# Fitting a nanobody to a hemerythrin's helices and loop

The surface this nanobody covers is made of two helical stretches and the short loop between them, a mix of greasy side chains, acidic groups and exposed backbone. It belongs to a cation-binding hemerythrin HHE family protein from Candidatus Accumulibacter.

The target sequence: MATLEWSAALEIGHTEIDNDHRAMLGLLNRLQEASERSDRVATQAVLAELETLTRDHFAREEQLMREIHYEFSARHQKEHVHLFDEVRAQIEEMSTGIISAAAIAGFIKRWLIDHVETSDRQLAAAFARWRSNRL

The starting nanobody, 117 residues long: QVQLVESGGGLVQAGDSLRLSCAASGRIEEMTVMGWFRQAPGKERERVASIMTRYGILDYADSVKGRFTISRDNAKRTLYLQMNTLKPEDTAVYYCAAHDRGSDAYWGQGTQVTVSS

Folding the sequences together gives this model.
Amino acid sequence: MATLEWSAALEIGHTEIDNDHRAMLGLLNRLQEASERSDRVATQAVLAELETLTRDHFAREEQLMREIHYEFSARHQKEHVHLFDEVRAQIEEMSTGIISAAAIAGFIKRWLIDHVETSDRQLAAAFARWRSNRL
Amino acid sequence: QVQLVESGGGLVQAGDSLRLSCAASGRIEEMTVMGWFRQAPGKERERVASIMTRYGILDYADSVKGRFTISRDNAKRTLYLQMNTLKPEDTAVYYCAAHDRGSDAYWGQGTQVTVSS
């Protein structure tokens, strides 16, 4: 997998959430690089940062979903629970050594980006409609 | 608890193929990853090939890429390692390892593979 680059196609139009997505892409690229050079200490440090950012980011999205009374909030929240549990599960898998850190890094990266490109894009459309109707 | 039993090892000539099997039995919650390791005399155990079982993501050591293939059967209780174009450097005890969600990793007893020139 090549390095993912930030693009306007990933923006949803909410400053804090867009900042989170940009920071997440940065951490995912750092995770890939550290794991590819077999730097176990750096890999674990980036995973800890990613866990924290992911938790805080999901909390911010859930607050947005509450503010706009998002129709699909329950499904989106279930997805957040599953994604966060999976990030934590992959940190555990790293400790077993059965699968390489690089393979784990690649998997987390793909899965989080898929969430942004699907569920977060759907949320972005709802946020845009809510914003235009406020007046 | 999970038990892992390897089979299919033996003595072969360089260039030959072997297929290793690893049967998993016991109470399995969710087998998340399975893999093959090997240890040659006087060397550290090294990872050979692994699979993330839910997602089918495969992971190979560079030394075996293109020669070895990891796979599972339809029942998902047996892991295979197809080893083609074997070299004397592949001589080792081969171990199956697996992780069941929420537990420690499990290891088999190993099966000997010996490749003569």
């Amino acid at each position: 997998m090549a390095t993912l680059e930030w693009s306007a196609a990933l923006e949803i139009g909410h400053t804090e959430i867009d900042n989170d997505h940009r920071a997440m892409l940065g951490l995912l690229n750092r995770l890939q690089e550290a794991s590819e050079r077999s730097d176990r200490v750096a890999t674990q440090a980036v995973l800890a940062e990613l866990e924290t950012l992911t938790r805080d980011h999901f909390a911010r999205e859930e607050q947005l979903m509450r503010e706009i009374h998002y129709e699909f909030s329950a499904r989106h929240q279930k997805e957040h629970v599953h994604l966060f549990d999976e990030v934590r599960a992959q940190i555990e898998e790293m400790s077993t050594g059965i699968i390489s850190a690089a393979a784990i890094a690649g998997f987390i990266k793909r899965w989080l980006i898929d969430h942004v490109e699907t569920s977060d894009r759907q949320l972005a459309a709802a946020f845009a409609r809510w914003r235009s109707n406020r007046l | 608890q999970v038990q892992l039993v390897e089979s299919g090892g033996g003595l072969v000539q360089a260039g030959d193929s072997l297929r290793l099997s690893c049967a998993a039995s016991g109470r399995i919650e969710e087998m998340t990853v399975m893999g093959w390791f090997r240890q040659a005399p006087g060397k550290e155990r090294e990872r050979v090939a692994s699979i993330m079982t839910r997602y089918g993501i495969l992971d190979y050591a560079d030394s075996v890429k293109g020669r070895f293939t990891i796979s599972r059967d339809n029942a998902k209780r047996t892991l295979y390692l197809q080893m083609n174009t074997l070299k004397p450097e592949d001589t080792a005890v081969y171990y199956c390892a697996a992780h069941d969600r929420g537990s420690d990793a499990y290891w088999g007893q190993g099966t000997q593979v010996t490749v003569s020139s």

Residues are numbered sequentially along each chain, not by an antibody scheme. All structures and binding effects here are computed, not measured.

## 1. Thr32Ile

Does Thr32Ile reduce the binder's affinity? Yes, predicted affinity falls sharply. The binder's Thr32, in CDR1, hydrogen-bonds to the target's Glu93, and with isoleucine no reliable complex emerges. A larger, greasy side chain may be unwelcome beside that carboxylate, though without a dependable structure this is a guess.

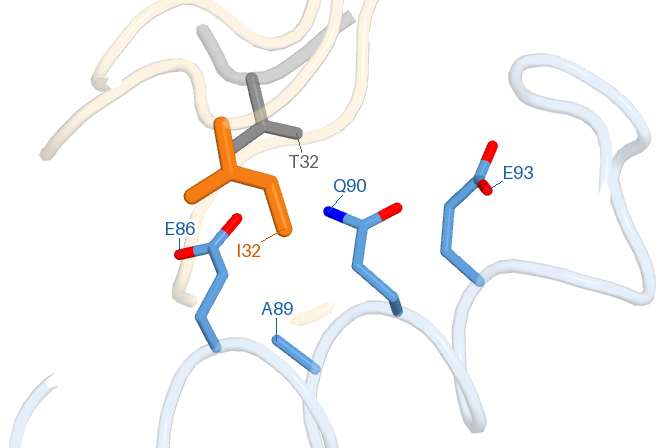
Thr32Ile near the target's Glu86, Gln90 and Glu93, with the old side chain gray, the new one orange and target residues blue. These views use one predicted model apiece and draw its polar contacts as dashes; the discussion ignores those that don't recur across predictions.

## 2. His99Lys

Does His99Lys bind more tightly or more loosely than the parent sequence? More loosely, the prediction says. The binder's His99, in CDR3, rests against the target's Glu93 and Thr96 and hydrogen-bonds to the glutamate. Lysine touches both but loses the bond, and its positive charge apparently fails to compensate.

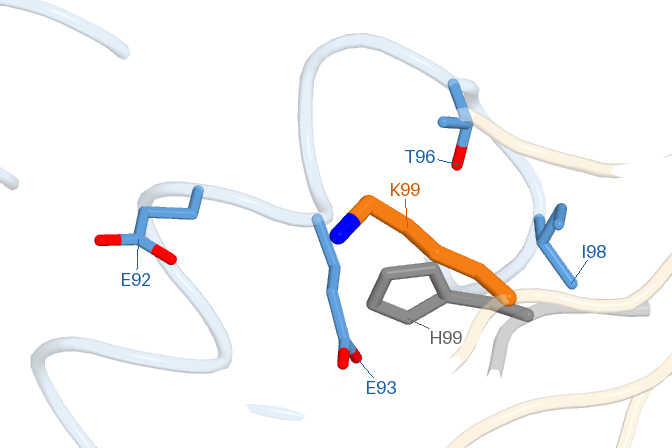
His99Lys beside the target's Glu93, Thr96 and Ile98.

## 3. Val33Ile and Arg54Glu

Would skipping Val33Ile with Arg54Glu mean missing a better binder? Yes, the pair is predicted to bind far better. In CDR1, isoleucine keeps valine's contacts with the target's Glu93, Ile98 and Ile99, adding a little greasy bulk. In CDR2, Arg54 only grazes the target's His82 and Glu86, whereas glutamate hydrogen-bonds to His82 and leans on Phe107, despite lying near the like charge of Glu86.

Other contacts shift too: the binder's Phe37 and Arg47 reach further onto the target's loop, while Thr32 gives up its bond to Glu93, which is evidently dispensable here. Neither change can be credited alone, and both enter the parent sequence.

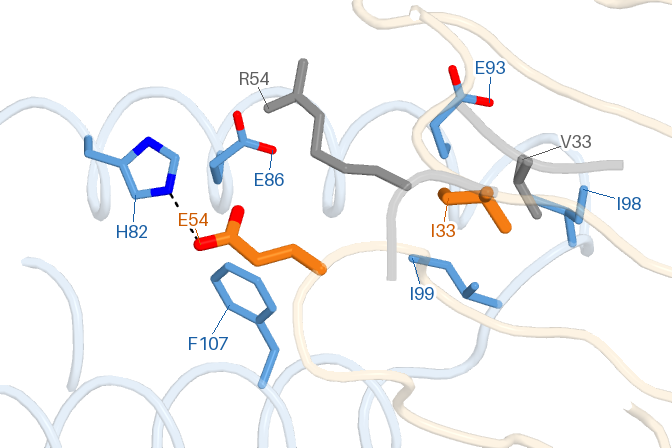
Val33Ile and Arg54Glu with the target's His82, Glu86, Glu93, Ile98, Ile99 and Phe107.

## 4. Tyr55Asp and Asp59His

Does the design with Tyr55Asp and Asp59His outperform the parent sequence? No, it is predicted to do far worse, with no trustworthy binding arrangement. In the parent's CDR2, Tyr55 lies against the target's Phe107, Arg110 and Trp111, while Asp59 hydrogen-bonds to the side chain and backbone of Ser100. Losing the aromatic surface, the polar anchor or both could be responsible.

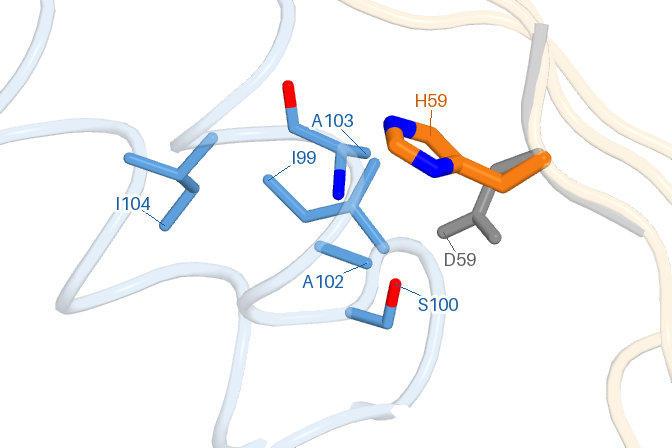
Asp59His near the target's Ile99, Ser100 and Ala103, with the variant laid onto the earlier design's pose.

## 5. Ala105Leu

Would Ala105Leu be a step backward? No, it is a predicted step forward. The binder's Ala105, in CDR3, makes no consistent contact. Leucine reaches the target's Thr96, which the binder's His99 now releases, and its longer side chain plausibly covers the threonine's methyl group. Leu105 stays.

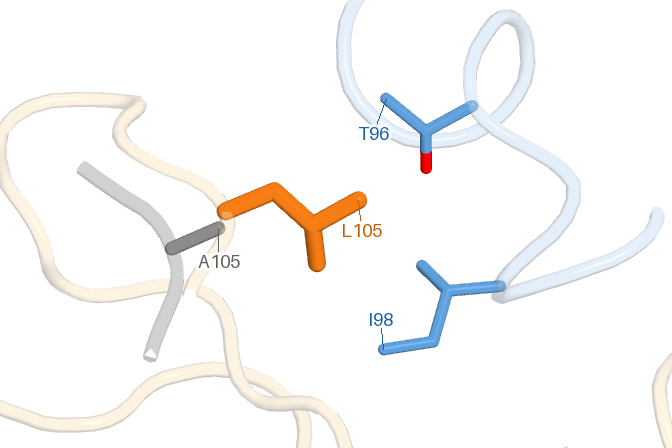
Ala105Leu with the target's Thr96 and Ile98.

## 6. Met52Ile

Does Met52Ile weaken binding? No, computed affinity rises. The binder's Met52, in CDR2, touches the target's Gln90, Ile99, Ala103, Ile104 and Phe107. Isoleucine keeps only Gln90, Ala103 and Phe107, so the contacts don't explain the gain. Perhaps a compact, less flexible side chain settles in more easily. Ile52 joins the parent sequence.

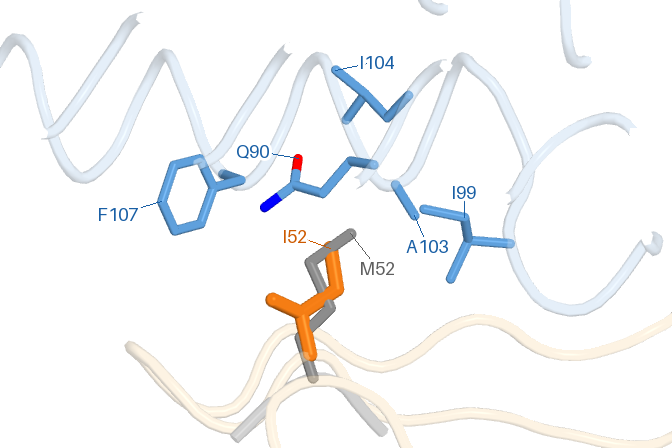
Met52Ile among the target's Gln90, Ile99, Ala103, Ile104 and Phe107.

## 7. Ser50Gly

Is the grip tighter or looser with Ser50Gly? Much looser, by prediction. The binder's Ser50, in CDR2, sits against the target's Ile98 and hydrogen-bonds to its backbone. Glycine merely brushes Ile98 and Ile99. The serine probably pins the target's loop, and gains elsewhere, including a bond from the binder's His99 to Glu93, do not make up for it.

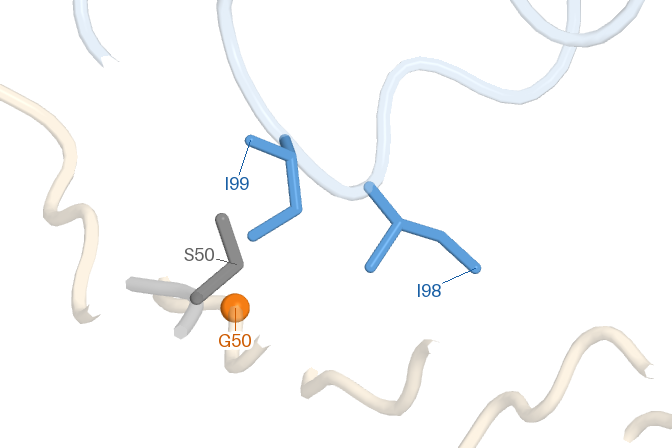
Ser50Gly beside the target's Ile98 and Ile99.

## 8. Ile52Phe

Would passing over Ile52Phe cost us a better binder? No, predicted binding declines steeply. Phenylalanine still meets the target's Gln90 and Phe107 but loses isoleucine's contact with Ala103. Being greasy is apparently not enough, and a broad, flat ring may be the wrong shape for this spot.

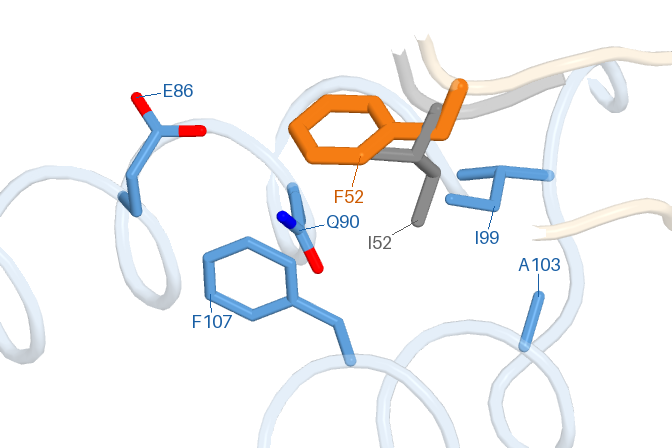
Ile52Phe among the target's Gln90, Ala103 and Phe107.

## 9. Ile52His

Does Ile52His beat the parent sequence? No, it falls far short in the prediction. Histidine trades isoleucine's packing on the target's Gln90, Ala103 and Phe107 for a hydrogen bond to Glu86. The binder's Thr32 regains its bond to Glu93, but Glu54 lets go of His82 and Arg47 loses its bond to the backbone of Gly97. A polar ring seems to unsettle the wider interface.

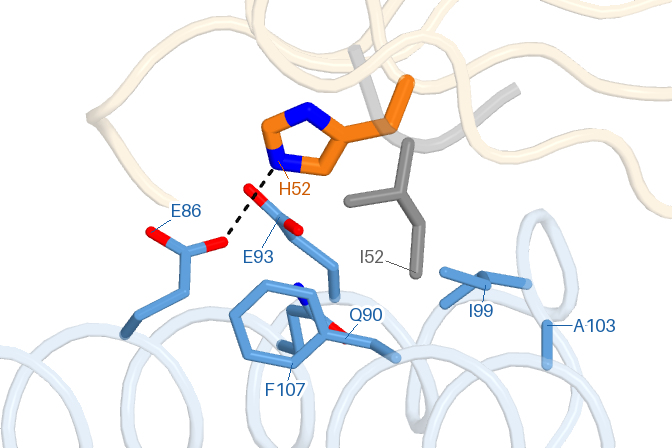
Ile52His with the target's Glu86, Gln90, Ala103 and Phe107.

## 10. Ile57Leu

Is Ile57Leu a setback? Yes, modelled binding worsens greatly. The binder's Ile57, in CDR2, lies across the target's Ala103, Gly106 and Phe107, and leucine no longer reaches Ala103. The two side chains are the same size, so branching probably matters: isoleucine forks nearer the backbone, which may suit the shallow helix face left by alanine and glycine.

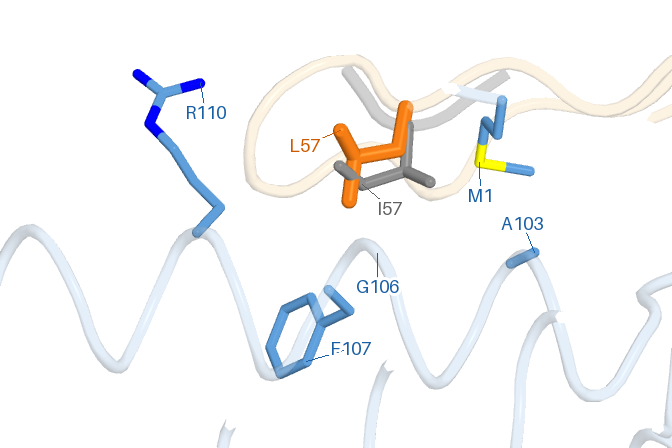
Ile57Leu against the target's Ala103, Gly106 and Phe107.

## 11. Ser50Trp

Does Ser50Trp lower affinity? Yes, predicted affinity drops heavily, and no convincing complex forms. Tryptophan removes the hydroxyl suited to bonding with the target's Ile98 backbone and probably crowds the loop. Taken with the glycine result, this suggests that the binder's position 50 needs something small and polar.

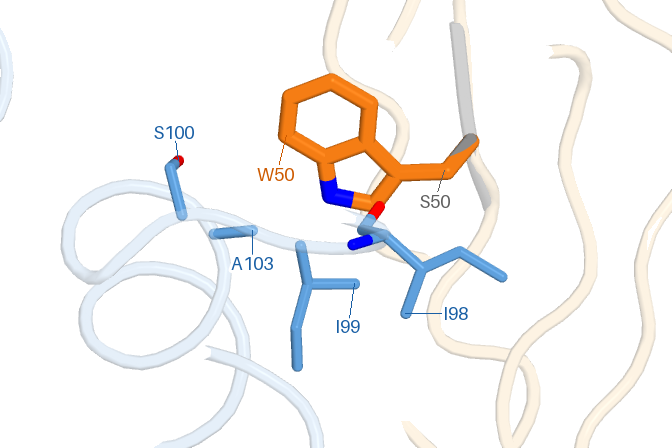
Ser50Trp near the target's Ile98, Ile99 and Ser100, with the variant laid onto the earlier design's pose.

## 12. Gly35Tyr

Does Gly35Tyr tighten or loosen the binder's hold? It is expected to loosen it greatly, and the binder finds no dependable position. Its Gly35, in CDR1, only just touches the target's Ile98. That light contact need not mean spare room, since a tyrosine could block the loop or disturb the nanobody's own packing.

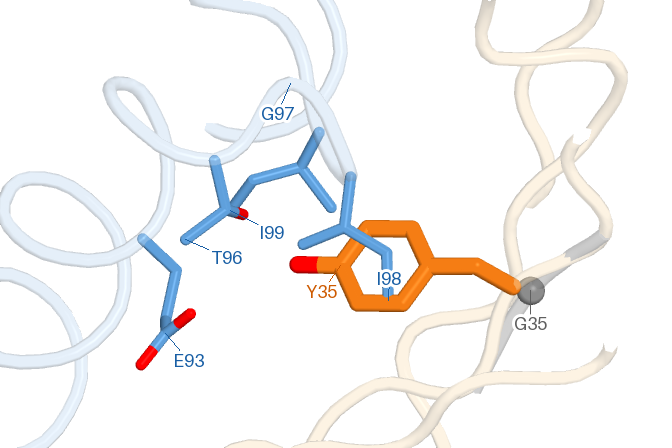
Gly35Tyr near the target's Gly97, Ile98 and Ile99, with the variant laid onto the earlier design's pose.

## 13. Leu105Lys

Would leaving out Leu105Lys mean overlooking an improvement? No, it is predicted to bind about the same. In the parent sequence, Leu105 rests on the target's Thr96 and Ile98, while lysine only skims Glu93 and Thr96. The binder's His99 recovers its Glu93 bond and Thr96 contact, and Ile52 reaches the target's Ile99, which may offset the loss. Leucine remains.

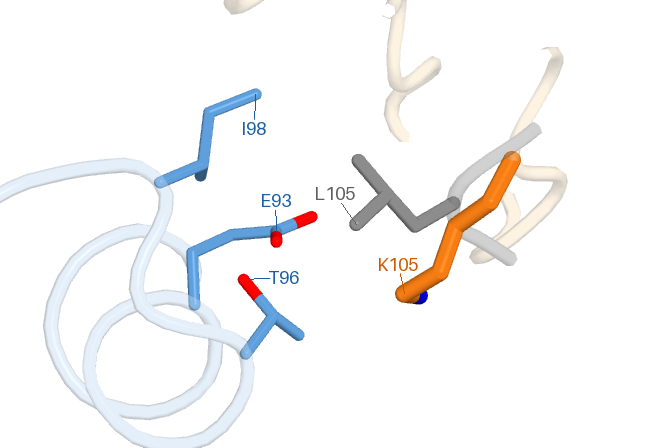
Leu105Lys with the target's Glu93, Thr96 and Ile98.

## 14. Leu105Asp

Does Leu105Asp do better than the parent sequence? No, it underperforms in the prediction. Aspartate gives up leucine's packing and puts a negative charge near the target's Glu93. The binder's His99 again bonds to Glu93 and Ile52 again reaches Ile99, so the contrast with lysine points to charge repulsion or the shorter side chain.

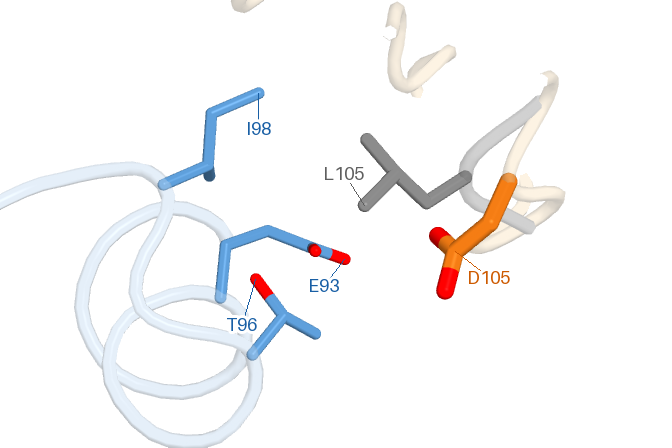
Leu105Asp with the target's Glu93, Thr96 and Ile98.

## 15. His99Asn

Would His99Asn set the binder back? No, predicted binding stands about still. The binder's His99 now simply rests against the target's Glu93. Asparagine keeps that contact and adds a hydrogen bond, with no clear benefit, perhaps because water already serves the glutamate well. Histidine stays.

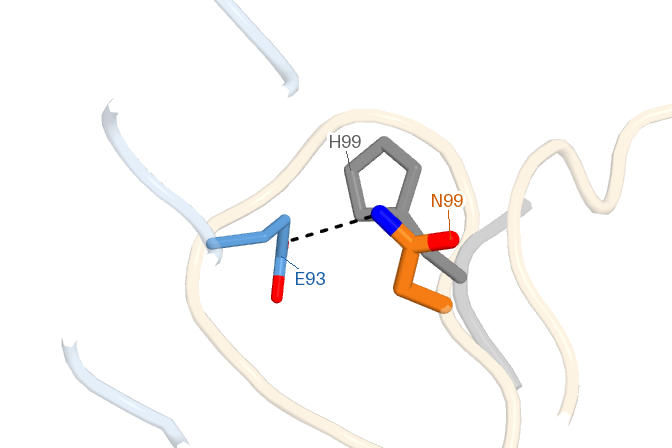
His99Asn beside the target's Glu93.

## What this target wants

The best design is the one from step 6, carrying Val33Ile, Met52Ile, Arg54Glu and Ala105Leu. It is predicted to bind far better than the starting nanobody, with a confidently modelled interface.

Its sequence: QVQLVESGGGLVQAGDSLRLSCAASGRIEEMTIMGWFRQAPGKERERVASIITEYGILDYADSVKGRFTISRDNAKRTLYLQMNTLKPEDTAVYYCAAHDRGSDLYWGQGTQVTVSS

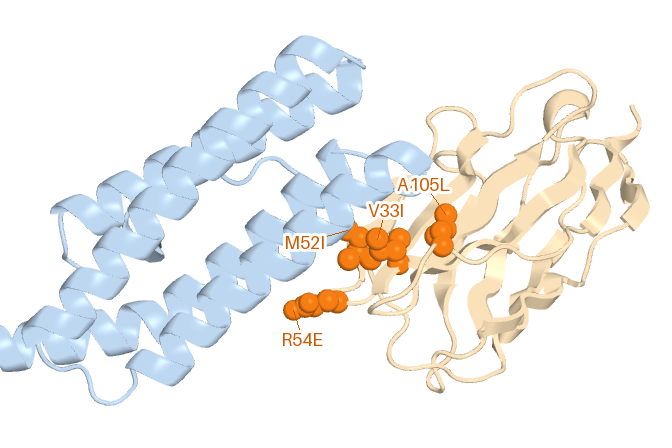
The final complex, with the target pale blue, the binder pale orange and side chains that differ from the start shown as orange spheres.

The predictions favor closely fitted aliphatic side chains on the helix face around the target's Ala103 and Phe107. Isoleucine does best of those tried at binder positions 52 and 57, and even similar greasy residues do worse. Tyr55 extends this cover to the target's Arg110 and Trp111, although it is never changed alone.

At the target's loop, they favor a small hydrogen-bonding serine at binder position 50 and glycine at 35. The binder's Ile33, Phe37 and Arg47 surround Ile98, and Asp59 holds Ser100, though their separate contributions are untested. The same goes for the bond from the binder's Glu54 to His82 and the salt bridge from its Arg101 to Glu86.

Near the target's Glu93 and Thr96 there is more freedom: leucine or lysine serves at binder position 105, and histidine or asparagine at 99. The predictions argue against rings at 35, 50 and 52, glycine at 50, isoleucine at 32, lysine at 99 and aspartate at 105.